Scientist: The target is a CheY-like chemotaxis protein from Parvularcula, possibly a single domain of it, and the binder is a nanobody.

Target: MQALRVTEDASDGAPPLELEGARILLAEDEFLIALGLQMEFEERGALVTVVDSVAAGLELLHQGFDAAVLDVRLADGDVYPLADALRAAGIGFVFHSGHADAGELRERYPGADALSKPVWPTALLKAVVAIGAG

Starting binder: QVQLQESGGGLVQPGGSLRLSCAASGSLSRNNLMGWYRQTPGNQRELVATIIGSDTIYYADSLKGRFTISRENAENTVYLQMNSLKPEDTAIYYCKYLAFRRGRPGEEYWGQGTQVTVSS

Here is the predicted structure of the unmutated complex.
């Protein structure tokens, strides 16, 4: 018996990627972590902009973003001014944070998910897809 | 269209103070960021301070509490109070206005700049 094909027919071809065309701001100052996350999101169709500082993130807000992924500690301080600016701009975000930050983040940003490091890339991806909602 | 008018620059001795102002006019947005940048010859502009509304503020780490950004009653004039000025604060100071737009790039505007010179 042939390997019985239980796959869908050609009409189910490749669907759009989960983050196809989504403009994502990734604020992370650890180079290898940023690179790994960027690759994961770009494999899902995202257009990723990486910044390592609050200043750089604020500089790029004019570009417009569909979602952001924020480390709580950046090269020039805590991310809160950038998070507040994203909220004012109507851009949803999730935190990729250390364990000690979770309570403060929930109090300050009750609508934003906070995923503790280390986090599985798929969990962070799901949180971002939920923001981009499509 | 947004127009920005900076003022308050000038020559000051080290340790002195200046207050910059930036008045925005035109087609203004309720959701905006205003701020100050500075630039020395041969270098890129660097962020000094930003404000959203009246109380969401960011300062560049190098300023260490010497500068204060403010705006009165969410008006479209922002101020930069600069105290304890040092020769390295000599630069052209630019006002920035960013109008946020959901789902679209924001509209970014810059003033012409005002010179601050701190000389011993």
């Amino acid at each position: 018996m042939q390997a019985l094909r239980v796959t869908e027919d050609a009409s189910d071809g490749a669907p759009p990627l989960e983050l196809e065309g989504a403009r994502i701001l990734l604020a992370e100052d650890e180079f290898l972590i940023a690179l790994g996350l960027q690759m994961e999101f770009e494999e899902r169709g995202a257009l990723v902009t990486v910044v390592d500082s609050v200043a750089a993130g604020l500089e790029l807000l004019h570009q417009g973003f569909d979602a952001a992924v924020l480390d709580v500690r950046l090269a020039d301080g805590d991310v809160y001014p950038l998070a507040d600016a994203l909220r004012a701009a109507g851009i949803g975000f999730v935190f990729h944070s250390g364990h000690a930050d979770a309570g403060e983040l929930r109090e300050r940003y009750p609508g934003a998910d906070a995923l503790s490091k280390p986090v599985w890339p798929t969990a962070l991806l799901k949180a971002v897809v939920a923001i981009g909602a499509g | 269209q947004v127009q920005l008018q900076e003022s308050g620059g000038g020559l000051v001795q080290p340790g002195g103070s200046l207050r910059l102002s930036c008045a925005a006019s035109g087609s203004l947005s309720r959701n905006n960021l205003m701020g100050w940048y500075r630039q020395t010859p041969g270098n890129q502009r660097e962020l000094v301070a930003t404000i959203i509304g009246s109380d969401t503020i960011y300062y560049a780490d190098s300023l260490k509490g010497r500068f204060t950004i403010s705006r009165e009653n969410a008006e479209n004039t922002v101020y930069l109070q600069m105290n304890s000025l040092k020769p390295e604060d000599t630069a052209i100071y630019y006002c920035k206005y960013l109008a946020f737009r959901r789902g679209r790039p924001g509209e970014e505007y810059w003033g012409q700049g005002t010179q601050v010179t701190v000389s011993s």

Where is the site?

Colleague: Mainly on the target's helices, Val54 to Gln63 and Pro81 to Ala89, plus nearby loops and Arg23 on a strand. Numbering is sequential along each chain, with no antibody scheme. Nothing here is measured: structures and effects alike come from computational prediction.

Scientist: The first candidate swaps G103F and P105V in the binder's CDR3. Gly103 grazes the target's Arg23, and Pro105 rests against its Gln63. Does predicted binding improve?

Colleague: No, a large regression is predicted, with no reliable docking. Glycine and proline both shape backbones, so the loop may lose its conformation.

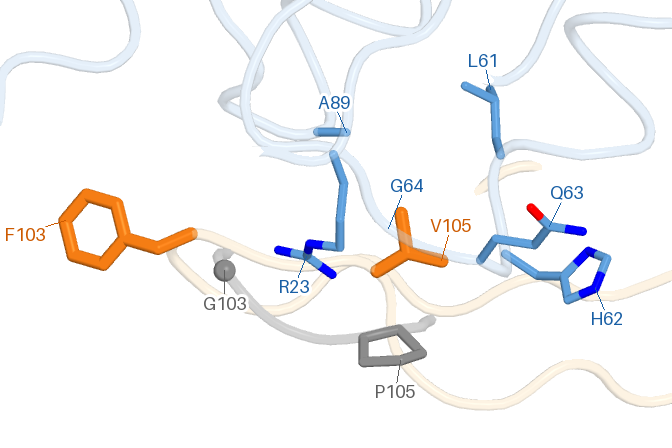
G103F and P105V overlaid on the earlier pose near Arg23 and Gln63, with old side chains gray, new ones orange and target residues blue. Throughout, dashed lines are the polar contacts of just the one model drawn; the text follows the consensus of the predictions, so the two can differ.

Scientist: Are R102I and G103E expected to strengthen binding? These CDR3 residues brush the target's Ala89 and Gly90, and its Arg23, respectively.

Colleague: No, predicted binding weakens sharply and the placement becomes uncertain. Such light contacts don't explain a loss that large.

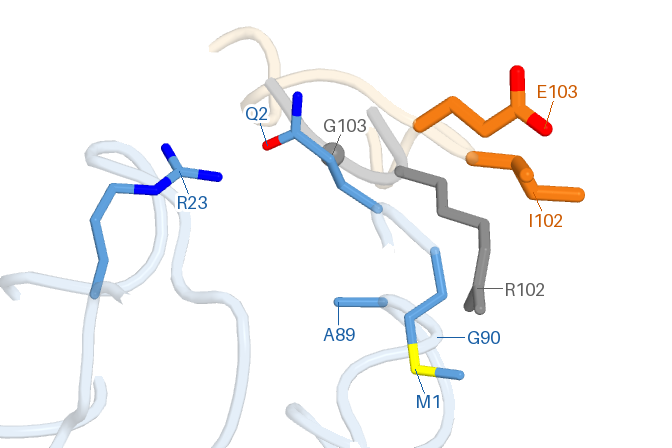
R102I and G103E with the target's Arg23, Ala89 and Gly90.

Scientist: How would the binder fare with T56I and G103D? Thr56, in CDR2, lies against the target's Asp84, and Gly103 skims Arg23.

Colleague: Likely far worse, with no dependable pose. Isoleucine offers no hydroxyl to the acidic Asp84, which may matter, though either swap could be responsible.

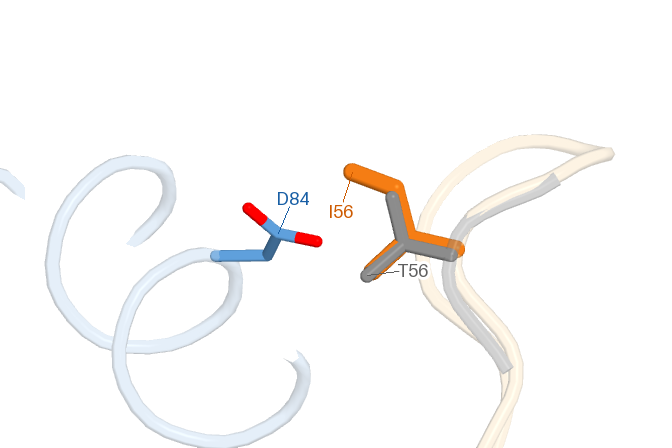
T56I beside the target's Asp84.

Scientist: Evaluate T50P with R102V. Thr50, in CDR2, just reaches the target's Leu58, and Arg102 brushes Ala89 and Gly90.

Colleague: Predicted affinity falls steeply, and the complex is unsettled. Proline lacks a backbone NH and might distort the strand leading into CDR2.

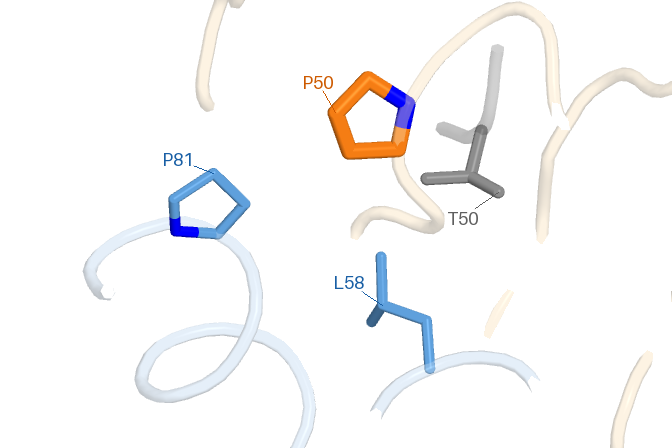
T50P near the target's Leu58 and Pro81.

Scientist: Are F100S and R102M an improvement? Phe100, in CDR3, covers the target's Leu61, Ala88 and Ala89, beside Arg102's light contacts.

Colleague: No, the prediction is a major regression without a trustworthy pose. Small, polar serine probably leaves that hydrophobic patch uncovered, and the arginine is lost too.

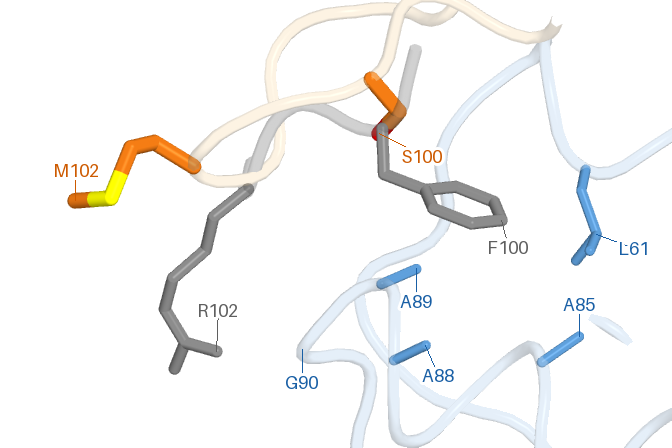
F100S and R102M overlaid on the earlier pose near the target's Leu61, Ala88 and Ala89.

Scientist: Do L98V and G106N, both in CDR3, give stronger predicted binding? Leu98 nestles against the target's Leu61 and His62, and Gly106 forms a backbone-to-backbone hydrogen bond with His62.

Colleague: No, modelled binding is much weaker, with no clear docking. Valine may be too short, and a side chain at 106 could hinder the close backbone approach.

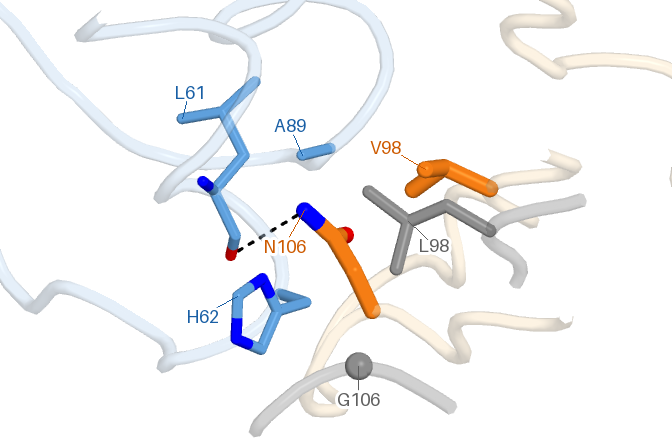
L98V and G106N around the target's Leu61 and His62.

Scientist: How would it fare with I57S and F100L? Ile57, in CDR2, grazes the target's Pro81, and Phe100 covers Leu61, Ala88 and Ala89.

Colleague: Likely better, so this becomes the working design. Ser57 still grazes Pro81, while Leu100 keeps Leu61 and Ala89. The binder's Asn31 now meets Ala88, and its Thr56 contacts Pro81 and hydrogen-bonds to Asp84. A smaller hydrophobic residue may let the neighbours settle closer, but the two swaps aren't separated.

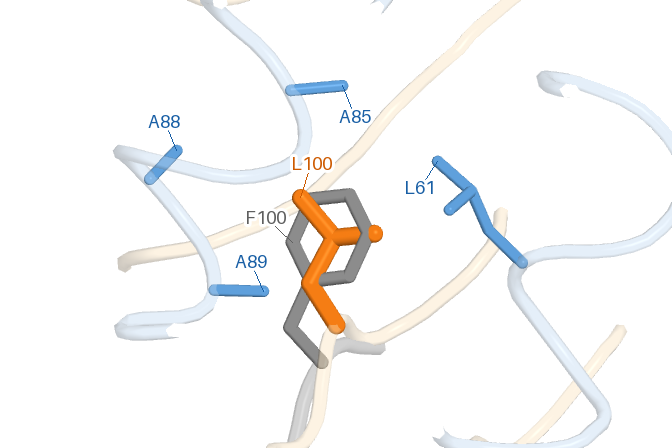
F100L against the target's Leu61, Ala85, Ala88 and Ala89.

Scientist: Evaluate L33R with L98D. Leu33, in CDR1, lightly touches the target's Leu58, Leu61 and Ala85, and Leu98 sits against Leu61 and His62.

Colleague: Computed affinity drops heavily, and no convincing complex forms. Burying two charges against a largely nonpolar surface is probably costly.

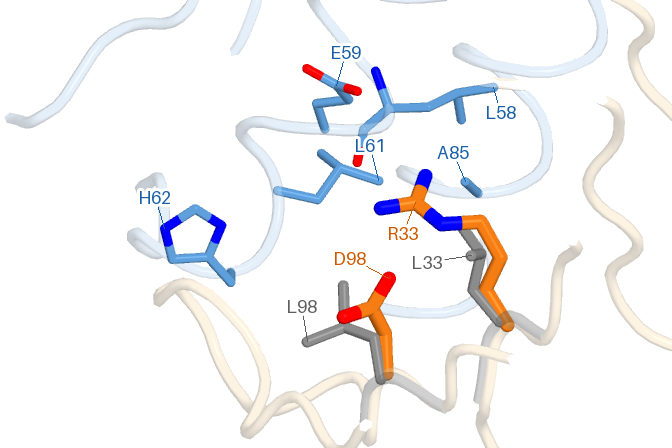
L33R and L98D overlaid on the earlier pose near the target's Leu58, Leu61 and His62.

Scientist: Do N31I and L100F improve things? Asn31, in CDR1, meets the target's Ala88, and Leu100 contacts Leu61 and Ala89.

Colleague: No, a severe regression is expected, with the binder's position unresolved. Phenylalanine docks in the starting design, so suspicion leans toward losing the polar asparagine, or toward the combination.

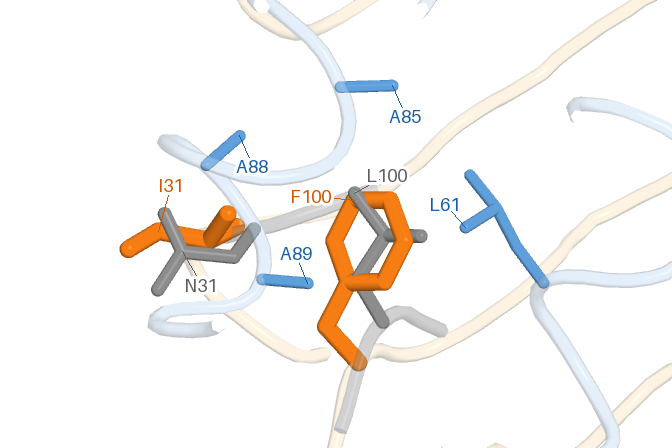
N31I and L100F near the target's Leu61, Ala88 and Ala89.

Scientist: Is a candidate with T56I and R102V predicted to bind more strongly? Thr56 touches Pro81 and hydrogen-bonds to Asp84. Arg102 now lies along the target's Gly90 and Ile91, hydrogen-bonding to the Gly90 backbone.

Colleague: No, predicted binding weakens greatly, leaving no firm pose. Neither new side chain can hydrogen-bond, so two polar anchors may vanish together.

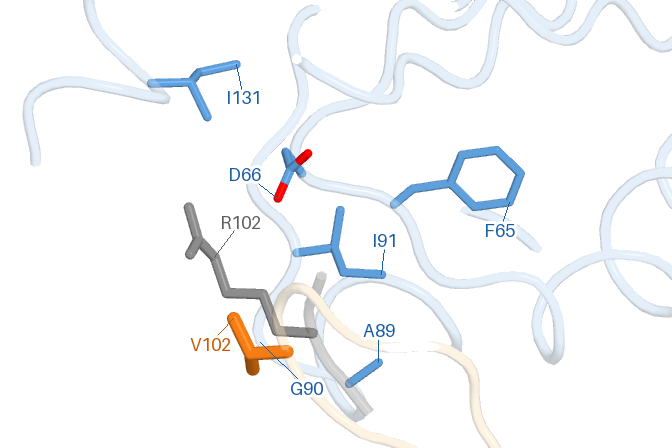
R102V near the target's Asp66, Gly90 and Ile91.

Scientist: How would it fare with L98Y and R101N? Leu98 contacts Leu61 and His62, while Arg101, also in CDR3, skims the target's Gly64, Ala89 and Ile91.

Colleague: Likely far worse, and the docking is doubtful. Tyrosine may be too bulky. With valine and aspartate also faring poorly, 98 seems to need leucine's size and character, though each came with another swap.

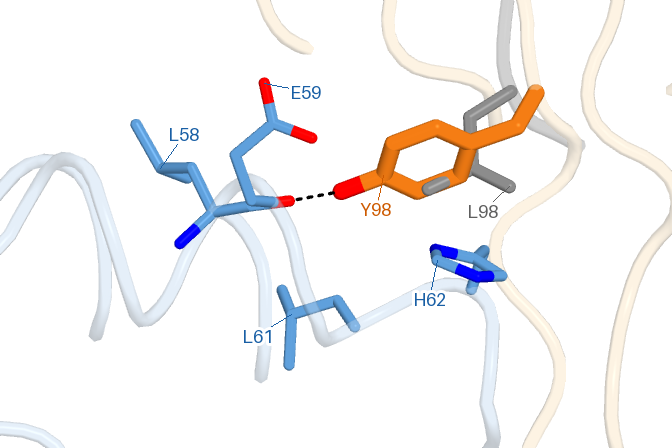
L98Y beside the target's Leu61 and His62.

Scientist: Evaluate Y58F with L100K. Tyr58, in CDR2, spans the target's Val54, Ala55, Leu58, Asp76 and Pro81, hydrogen-bonding to Asp76. Leu100 contacts Leu61 and Ala89.

Colleague: Expected affinity decreases sharply, without a credible pose. Phenylalanine lacks the hydroxyl that presumably bonds to Asp76, and lysine brings charge to a hydrophobic patch.

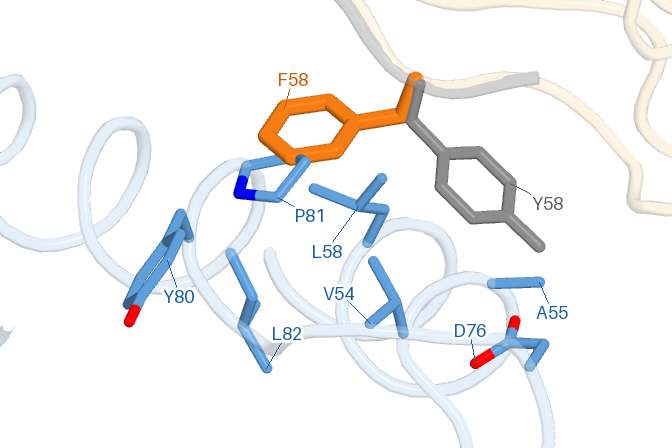
Y58F overlaid on the earlier pose among the target's Val54, Leu58, Asp76 and Pro81.

Scientist: Are L100F and G106Y an improvement? Leu100 rests on Leu61 and Ala89, and Gly106 makes its backbone bond with His62.

Colleague: No, a large regression is predicted, with no settled placement. Like asparagine, tyrosine may crowd a spot suited to glycine, although the swap at 100 could contribute.

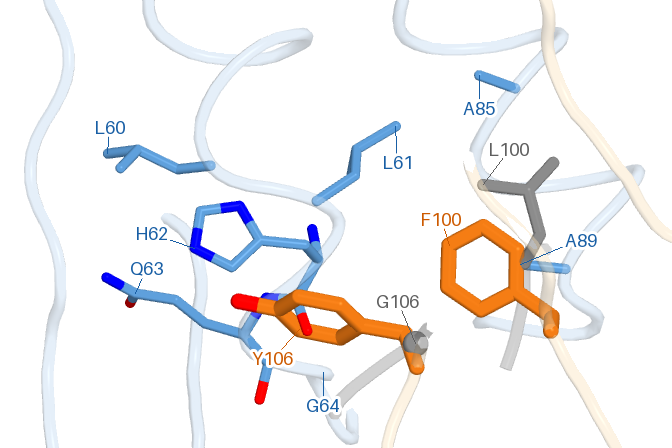
L100F and G106Y overlaid on the earlier pose near the target's Leu61, His62 and Ala89.

Scientist: Are T56S and S57T expected to strengthen binding? Thr56 contacts Pro81 and hydrogen-bonds to Asp84, while Ser57 grazes Pro81.

Colleague: Yes, stronger binding is predicted, and both swaps enter the working design. Ser56 keeps the Asp84 bond but gives up Pro81, which Thr57 grazes. Leu100 trades Leu61 for Ala88. Unlike isoleucine, serine retains a hydroxyl, which probably explains its fit, though the contacts don't clearly explain the gain.

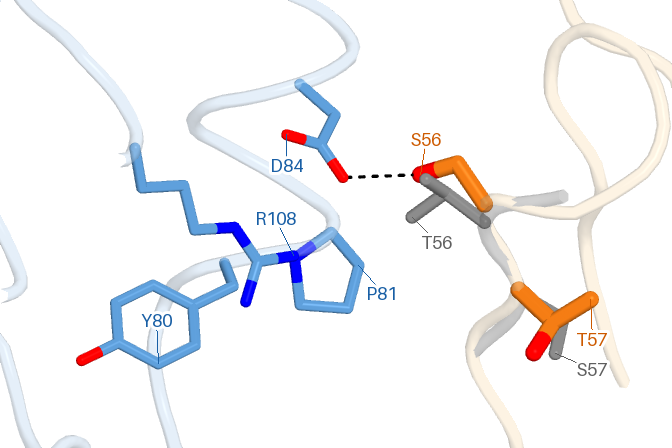
T56S and S57T beside the target's Pro81 and Asp84.

Scientist: How would it fare with G53N and L100F? Gly53, in CDR2, has no consistent target contact, and Leu100 lies on Ala88 and Ala89.

Colleague: Likely worse. Asn53 brushes Ala88 and Phe100 adds Leu61, but the binder's Arg102 loses a backbone-to-backbone hydrogen bond with Ala89. The larger ring may displace the loop, though Asn53 could share the blame.

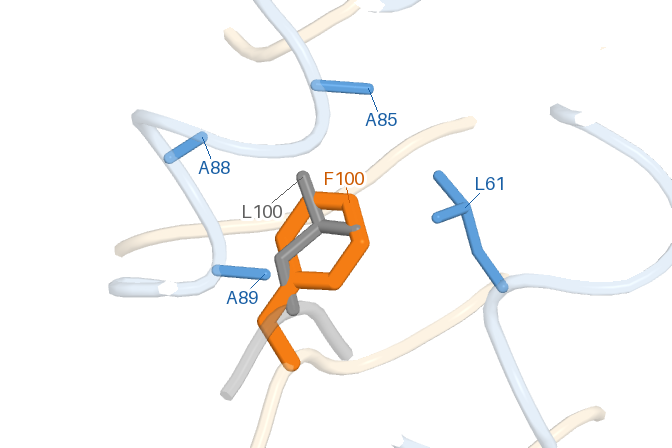
L100F against the target's Leu61, Ala88 and Ala89.

Scientist: Evaluate D55G with G103Q. The binder's Asp55, in CDR2, makes no lasting contact, and Gly103 skims the target's Arg23, Gly64 and Phe65.

Colleague: Predicted affinity increases, so the working design takes both. Gly55 remains out of contact, Gln103 brushes Arg23 and Asp66, and the binder's Ile52 gains Asp84. Removing an acid may ease the approach to Asp84. Neutral, polar glutamine might also suit 103 better than phenylalanine or the acids, but no swap is isolated.

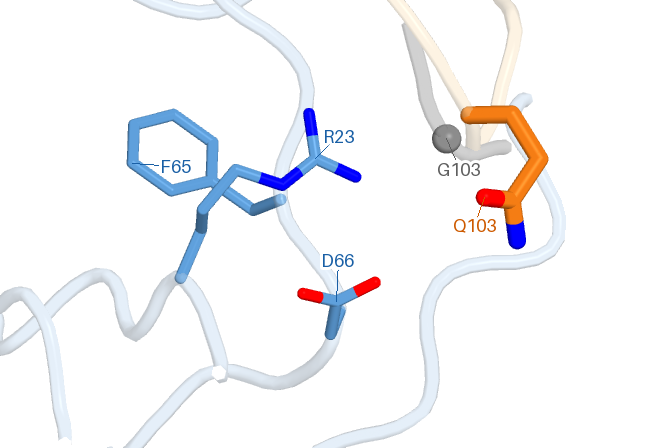
G103Q near the target's Arg23, Phe65 and Asp66.

Scientist: Do T50M and I52W improve modelled binding? Thr50 just reaches Leu58, and Ile52, also in CDR2, sits against the target's Asp84 and Ala85.

Colleague: No, the modelled regression is large, and the docking unreliable. Both replacements are bigger and may overfill the space against the helices.

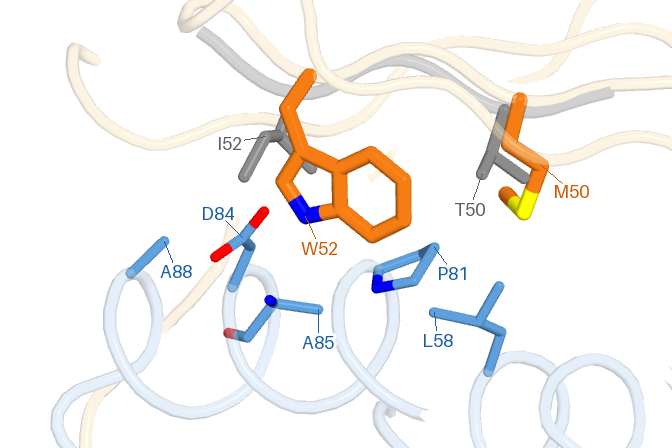
T50M and I52W facing the target's Leu58, Asp84 and Ala85.

Scientist: Do P105H and E108H, in CDR3, give stronger computed binding? Pro105 skims the target's His62, Gln63 and Gly64, and Glu108 leans on His62.

Colleague: No, predicted binding is far weaker, with no well-defined complex. Losing proline may loosen the loop, and histidine may partner His62 less well than glutamate does.

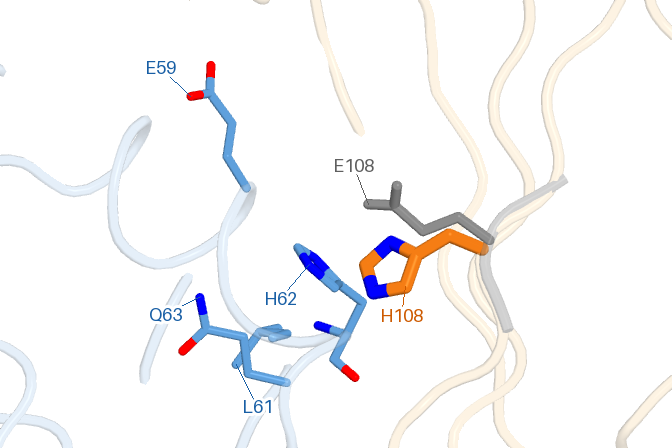
E108H overlaid on the earlier pose near the target's Glu59 and His62.

Scientist: Which design comes out best overall?

Colleague: The one carrying D55G, T56S, I57T, F100L and G103Q. It is predicted to bind far better than the start, with a confidently modelled interface.

Its sequence: QVQLQESGGGLVQPGGSLRLSCAASGSLSRNNLMGWYRQTPGNQRELVATIIGSGSTYYADSLKGRFTISRENAENTVYLQMNSLKPEDTAIYYCKYLALRRQRPGEEYWGQGTQVTVSS

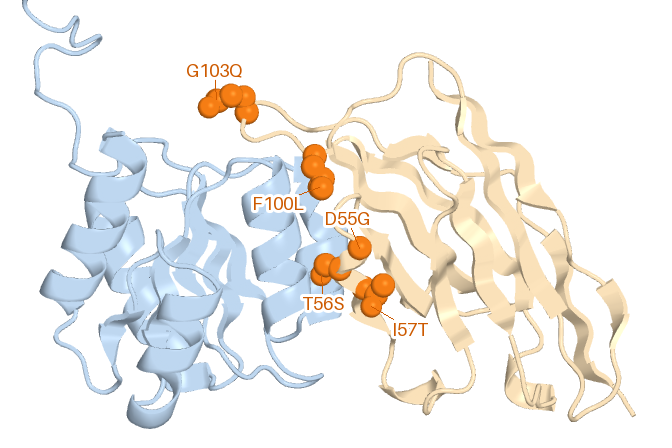
The final complex, with the target pale blue, the binder pale orange and side chains differing from the start as orange spheres.

Scientist: What does this target want from a binder?

Colleague: The predictions favor moderately sized hydrophobic side chains against its helices: the binder's Leu98 on Leu61 and His62, Leu100 on Ala88 and Ala89, Ile52 on Asp84 and Ala85, and framework Leu47 on Ala55 and Leu58.

Around those, they favor polar anchors: Tyr58 bonding to Asp76, a small hydroxyl residue at 56 for Asp84, and Asn31 bonding to the Ala88 backbone. Arg102 hydrogen-bonds with Arg23, Asp66 and Ala89, largely through backbone atoms on one side or both. Gly106 bonds to the His62 backbone, while Glu108 rests against His62 and framework Tyr37 against Glu59.

They disfavor charge at 33, 98 or 100, extra bulk at 52, 98 or 106, nonpolar replacements at 31, 56 or 102, and replacing Thr50 or Pro105. Since every candidate pairs two swaps, each single-position preference remains an inference.